Interviewer: A tryptophan sits on a strand near the end of this target, the TRUD domain of tRNA pseudouridine synthase D from Cellvibrio japonicus. Its partner here is a 67-residue minibinder.

Target sequence: GVPNYFGEQRFGNAGRNLIEAESLLVGKKPYRDRQKRGLILSAARSYLFNQVLADRVRKGDWQISVAGEPCAYPSGPLWGRGRPLALVELLARETELLSSWRDWCNELEHVGTSQERRALLLAIKTPSYRWLVGD

Starting binder: GVRELELVFELEIEIPGRPPVRRTYRVRAPVEVDEDDDESEEAIVRRAFPRVIRQAIDLIDDEELRR

Computed backbone of the complex, before any changes:
Amino acid sequence: GVPNYFGEQRFGNAGRNLIEAESLLVGKKPYRDRQKRGLILSAARSYLFNQVLADRVRKGDWQISVAGEPCAYPSGPLWGRGRPLALVELLARETELLSSWRDWCNELEHVGTSQERRALLLAIKTPSYRWLVGD
Amino acid sequence: GVRELELVFELEIEIPGRPPVRRTYRVRAPVEVDEDDDESEEAIVRRAFPRVIRQAIDLIDDEELRR
């Protein structure tokens, strides 16, 4: 399996969507284009997930269910409206990791889609290959 | 120089409360091959797969964003 990161394109050229996310979520800048606003919010949620996954990869436990896992598979948060889904031990760990982003988390709880979980590990099945004539 | 692989694989996507979704990808990947290197064909392919799989994940995520 592979770590299920969101790719850099999600965040715009040179991370532009993350700069816009700070302006929207913390600076309270209005964004009149609903499509653009949705992309900015999605980038913020995706960035926070990547932070959690990166920490789990660094600690070596991204492929297992740790204490407090709410899903039948190892998962991380897509932060949103409502209460976080992780149970006590995992919730404490995720909350501490995201403490630098507390303002983003607080605002996402009021303006985005619901709290969700995303799999940390993506399974790959039946790989095959062939060389193409390119010369 | 540059050679081209066609890679085929299936990703299995976990969805809460639902059976996993399976999607098959067929992706063409350029691979830099040093003709003076004794690198085996299997080694070349092994280093190309992670990049292609990353591209497939990006495609899935972009499709979900547009729904």

How does the binder meet that tryptophan?

Designer: It surrounds target W131 with residues from its first strand and its helix. The strand pairs with the target backbone from A123 to L132, while the helix reaches across to the target's N-terminal segment. All structures and outcomes here are computed predictions, with no affinity measurements behind them.

Interviewer: The first trial puts D62E into the binder. What happens?

Designer: Predicted affinity is much higher, making this the best design so far. The helix aspartate only grazes target Q9 and R10, and the glutamate grazes R10. Elsewhere, binder E41 gains a hydrogen bond to target Y129 while some other contacts disappear, so the size of the gain is not readily explained.

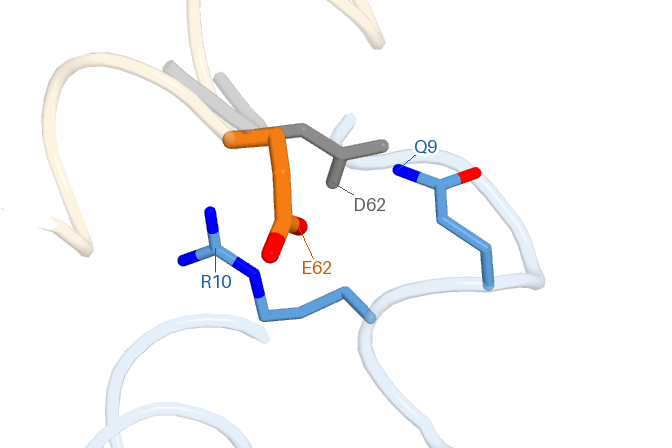
D62E beside target Q9 and R10, with the old side chain gray, the new one orange and target residues blue. These views use one predicted model apiece and draw its polar contacts as dashes; some don't hold up in repeat predictions, and the text doesn't count them.

Interviewer: Building on that, what does V45Y do?

Designer: It comes out far behind in the prediction. Either side chain rests against target Y129 from the helix, but with tyrosine, binder E41 loses its hydrogen bonds to target Y129 and W131. The large ring probably crowds that arrangement.

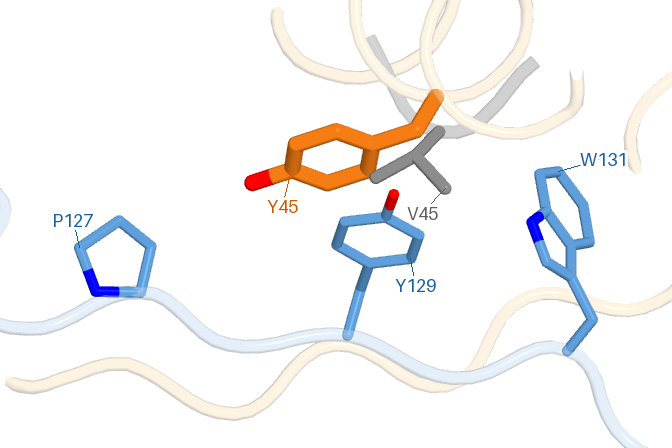
V45Y with target P127, Y129 and W131.

Interviewer: And D61W, farther along the helix?

Designer: The modelled interface deteriorates sharply. The aspartate lies against target F6, forms a salt bridge with R118 and has a backbone hydrogen bond to R10. The tryptophan variant cannot be placed reliably, so I can only infer that lost charge or added bulk is responsible.

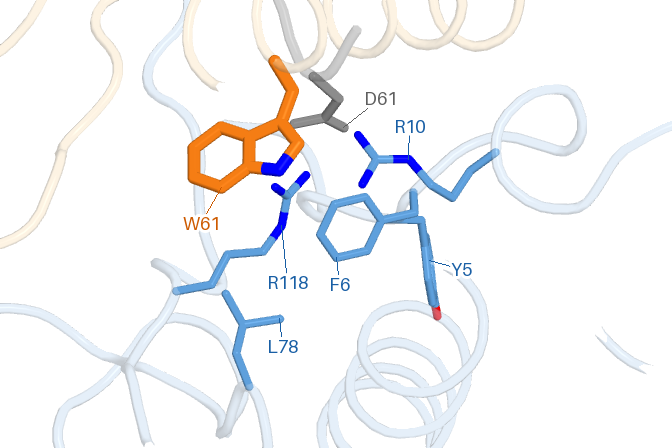
D61W with target F6, R10 and R118.

Interviewer: What about reversing a charge on the first strand with E12K?

Designer: Predicted affinity is lower. Both residues make the same backbone hydrogen bond with target A123. Lysine may be unwelcome near the positive target K125, although the best design so far shows no salt bridge there to lose.

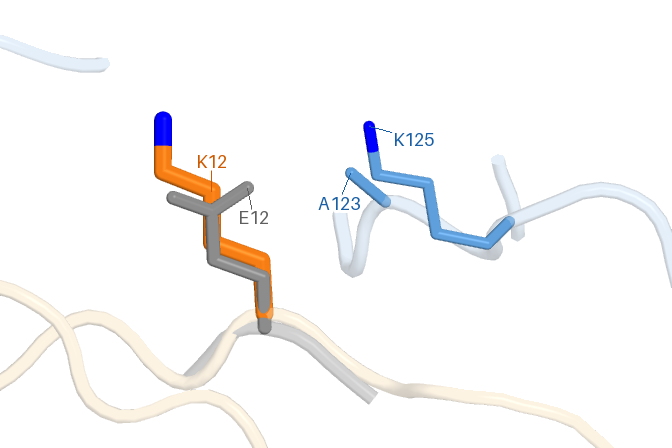
E12K with target A123 and K125.

Interviewer: How does the pair E6M/I13W fare?

Designer: It falls behind in the prediction. Methionine preserves the strand pairing and the packing against target R130 and L132, but gives up the salt bridge to R130. Tryptophan settles against target L122, which isoleucine hardly reaches. The missing charge is a plausible cause, though the two mutations are not separated.

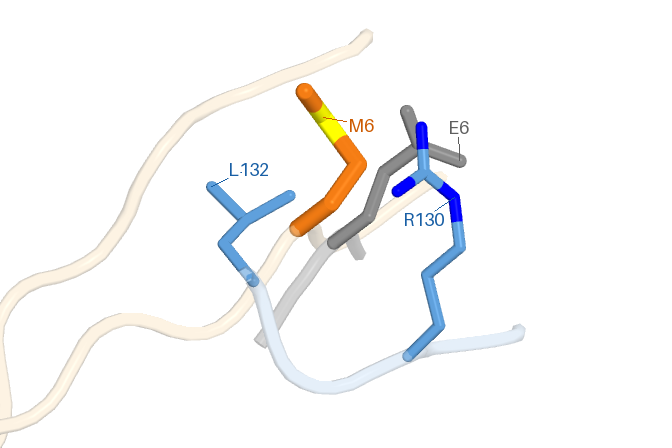
E6M with target R130 and L132.

Interviewer: And R3Q/R54W?

Designer: The modelled interface deteriorates. Binder position 3 stays against target W131. On the helix, R54 touches target Y5 and hydrogen-bonds to its backbone, whereas tryptophan bonds to the backbone of target P3. That loop may prefer a flexible polar partner, but either mutation could carry the cost.

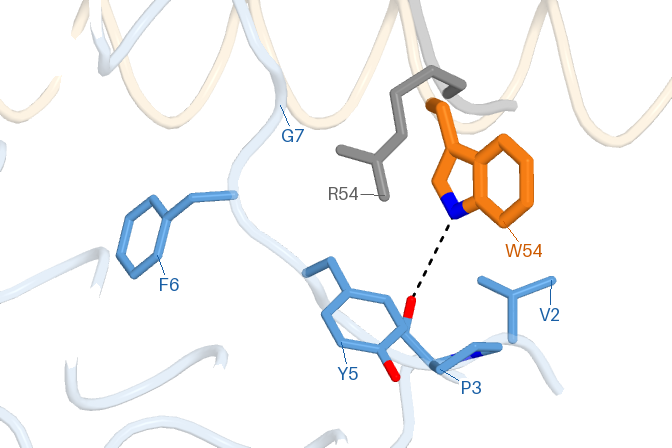
R54W with target P3, Y5 and their neighbours.

Interviewer: Back at binder position 45, what does V45L give?

Designer: Much lower predicted affinity. Valine sits against target Y129, while the leucine variant has no dependable pose to inspect. Taken with the tyrosine result, this suggests a tight space suited to a small, branched side chain.

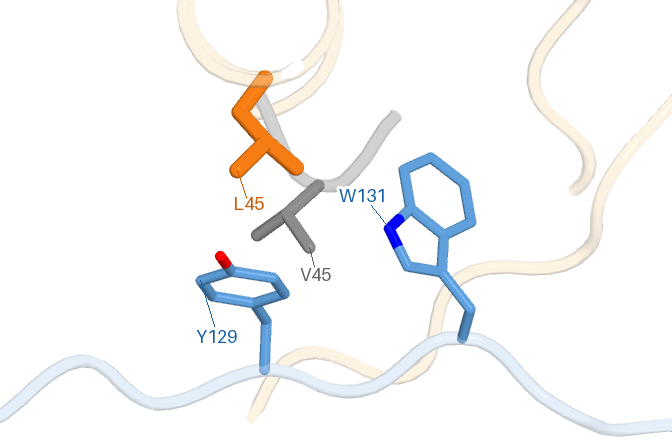
V45L with target Y129 and W131.

Interviewer: What comes of E14P/L59E?

Designer: The modelled interface improves, and both mutations join D62E in the best design so far. Proline in the loop covers target Y73 and A119, as glutamate does, and neither residue at helix position 59 has a lasting target contact. Binder E62 gains a salt bridge to target R10. Proline may stiffen the loop, but neither mutation can be credited alone.

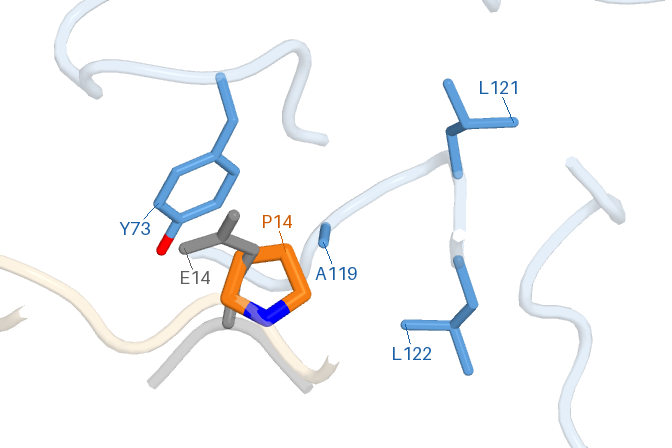
E14P with target Y73, A119, L121 and L122.

Interviewer: From that design, how does I57V do?

Designer: It comes out behind in the prediction. Both helix side chains touch target L122. Valine is one carbon smaller and may fill the space less fully, but the contacts show no clear cause.

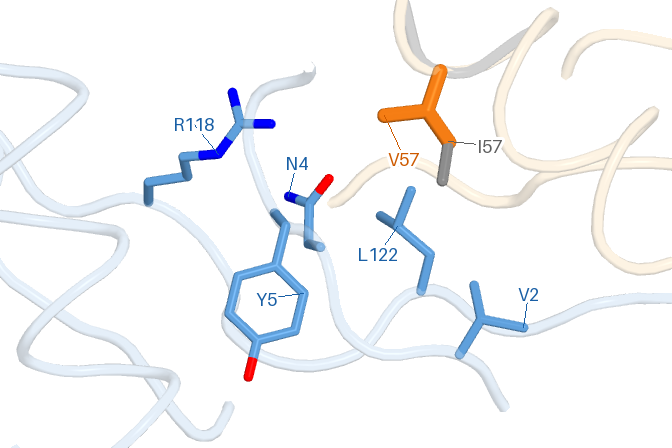
I57V with target N4, Y5, R118 and L122.

Interviewer: What about V8D/R54Q?

Designer: Predicted affinity is about the same, so the pair is not kept. Binder position 8 bonds to target S128 through the backbone, which aspartate can do equally well. Glutamine preserves arginine's hydrogen bond to the backbone of target Y5, suggesting that this bond needs no positive charge.

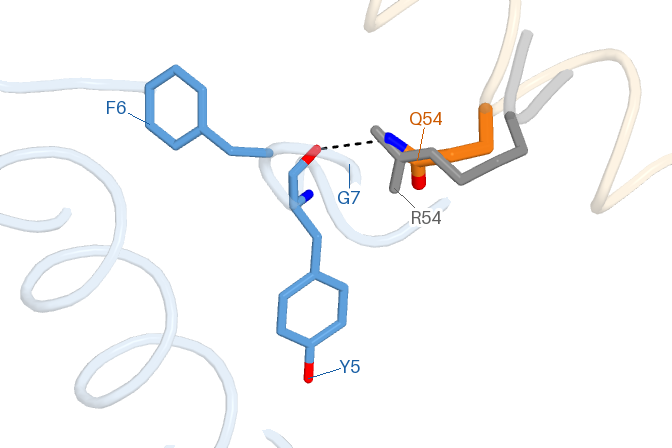
R54Q with target Y5, F6 and G7.

Interviewer: E6D shortens an acidic side chain. What follows?

Designer: Predicted affinity drops. Aspartate retains the backbone bond and salt bridge to target R130, along with the packing against R130 and L132. Glutamate's extra reach may allow better geometry, although the contacts themselves do not distinguish the two.

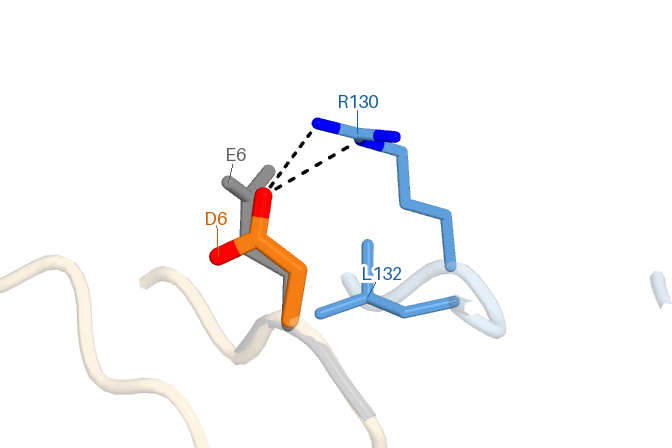
E6D with target R130 and L132.

Interviewer: And removing two charges with E12A/D58N?

Designer: The prediction is level, and neither is carried forward. Alanine keeps the backbone bond to target A123 but loses the salt bridge that E12 now makes with target K125. Binder position 58 trades its contacts with target Q9 for a hydrogen bond to the G7 backbone. Either the salt bridge matters little or the changes offset each other.

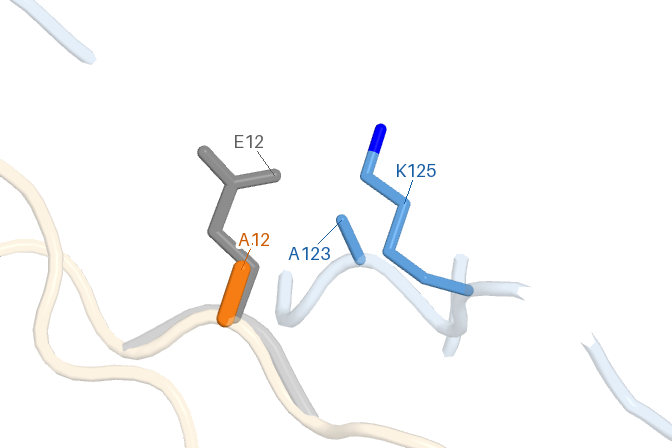
E12A with target A123 and K125.

Interviewer: How does E41D/I44V turn out?

Designer: The modelled interface holds steady, and the best design so far stands. Both shorter helix residues still lie against target W131. Aspartate keeps the hydrogen bond to that tryptophan while losing the one to target Y129, which therefore looks dispensable here.

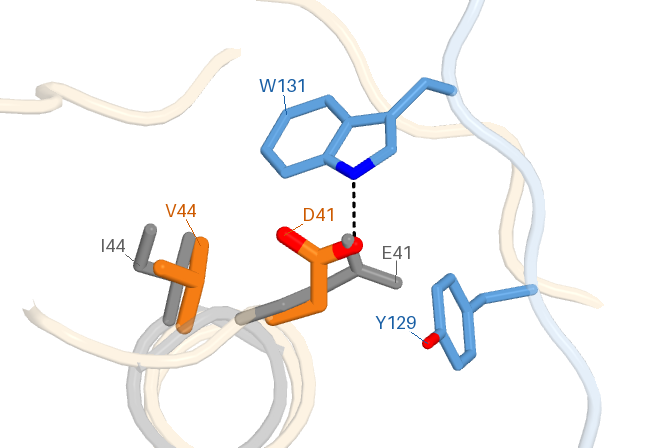
E41D/I44V with target Y129 and W131.

Interviewer: What does V33I do on the second strand?

Designer: Predicted affinity hardly moves, so valine stays. Isoleucine rests against target W131, which valine only brushes. An added contact does not necessarily bring a benefit.

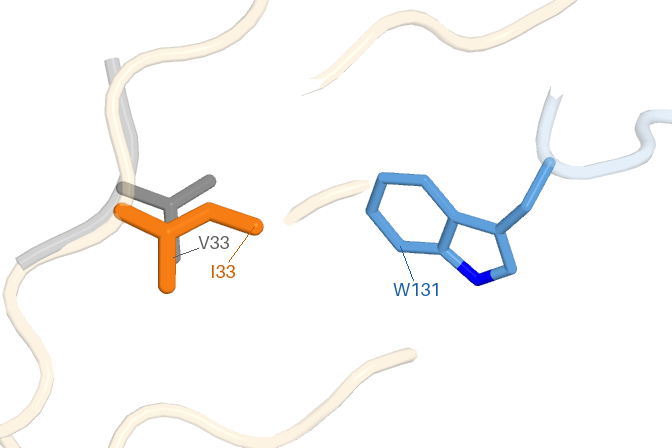
V33I with target W131.

Interviewer: And P50L in the helix?

Designer: It comes out ahead in the prediction and becomes part of the best design so far. Neither residue makes consistent contact with the target. Elsewhere, binder L5 and F49 gain packing against target Y129, and binder I13 against target L122, while binder L11, V31 and E41 lose some. Proline lacks the backbone hydrogen that a helix uses for bonding, so replacing it may let the helix settle differently.

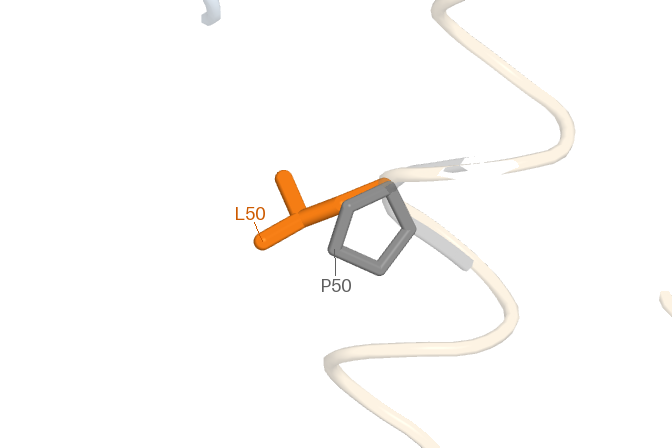
P50L, with no target residue near enough to be drawn.

Interviewer: With that leucine in place, what does I44V do alone?

Designer: It leaves predicted affinity essentially unchanged and is not kept. Both side chains meet target W131, so isoleucine's extra carbon seems unnecessary.

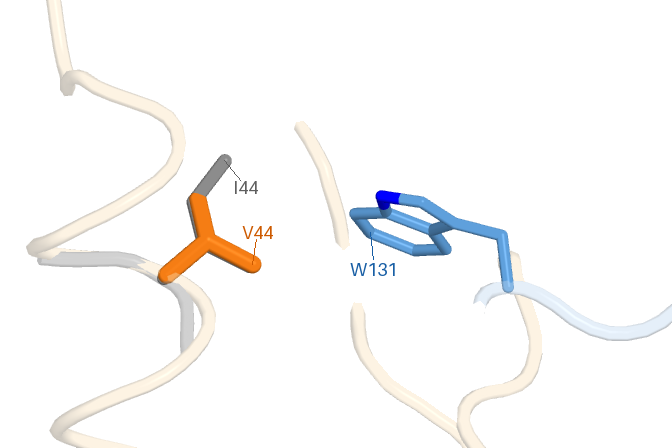
I44V with target W131.

Interviewer: And R54Q by itself?

Designer: The prediction is a near tie, and arginine stays. Glutamine again holds the hydrogen bond to the backbone of target Y5. Binder E62 and L65 lose packing against target Q9 and R10 respectively, at no evident cost.

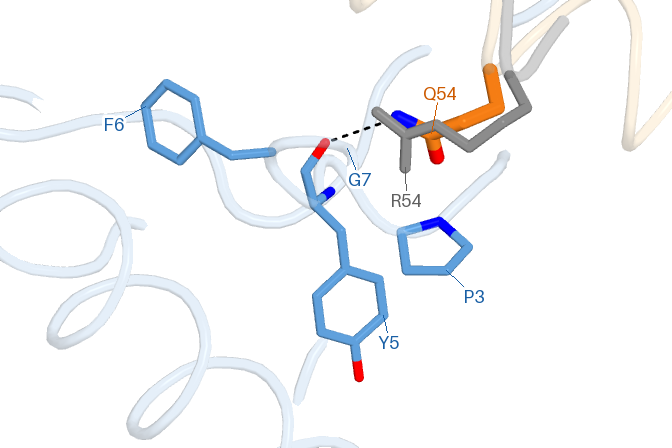
R54Q with target P3, Y5, F6 and G7.

Interviewer: What is the result of V8N/L65A?

Designer: The modelled interface neither improves nor deteriorates, so neither mutation is adopted. Asparagine maintains the backbone pairing with target S128. At the helix end, leucine lies against target R10 and L39, while alanine only skims R10, which suggests that this packing contributes little.

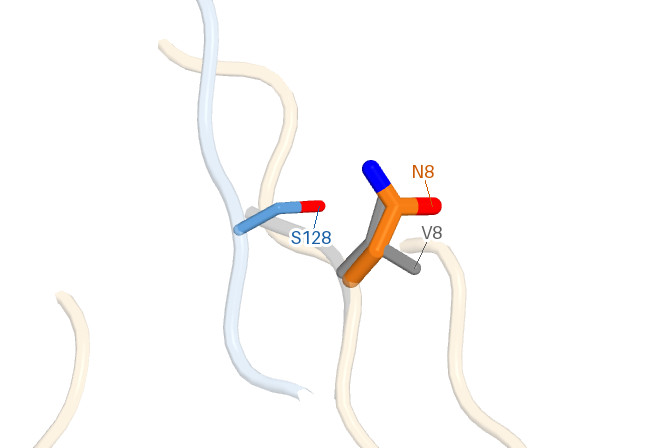
V8N with target S128.

Interviewer: How about R54Q/I57V together?

Designer: Predicted affinity stays about where it is, and the pair is set aside. Glutamine keeps the bond to target Y5, while valine only grazes target L122 and nearby residues. I57V alone falls behind in the earlier design, so its cost apparently depends on the surrounding sequence.

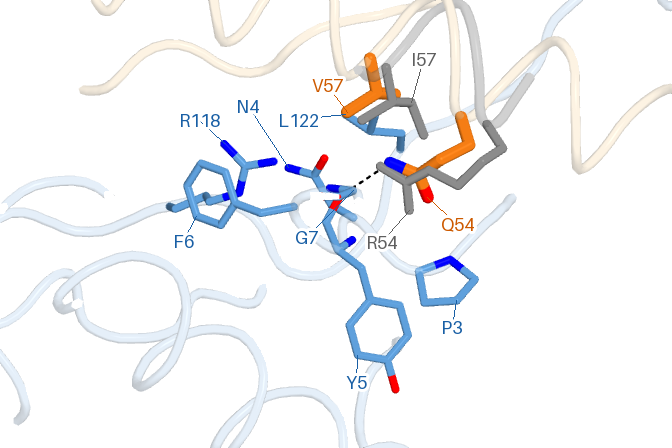
R54Q/I57V with target N4, Y5, R118 and L122.

Interviewer: Which design is best overall?

Designer: The one carrying E14P/P50L/L59E/D62E. It comes out far ahead of the start in the prediction, with a confidently modelled interface.

Final binder: GVRELELVFELEIPIPGRPPVRRTYRVRAPVEVDEDDDESEEAIVRRAFLRVIRQAIDEIDEEELRR

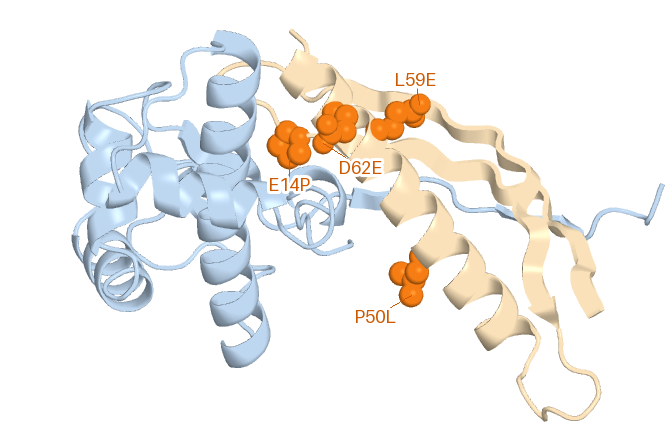
The final complex, with the target pale blue, the binder pale orange and side chains that differ from the start as orange spheres.

Interviewer: So what does this target want from a binder?

Designer: The predictions favor a strand paired along target A123 to L132, with glutamate at binder position 6 facing target R130. Binder position 8 works through its backbone and tolerates polar replacements. Around target Y129 and W131, they favor valine at binder position 45, isoleucine or valine at 44, and an acidic hydrogen-bond acceptor at 41.

Farther along the binder helix, they favor arginine or glutamine at 54 for the target Y5 backbone, isoleucine as the safer choice at 57 against target L122, aspartate at 61 for target R118, and glutamate at 62 near target R10. Leucine is preferred to proline at 50 despite having no steady target contact, and binder P14 and E59 are supported as a pair.

The changes to avoid in the binder, as modelled, are larger side chains at 45, tryptophan at 61, lysine at 12 and a shorter acid at 6. E6M/I13W and R3Q/R54W are disfavored as pairs.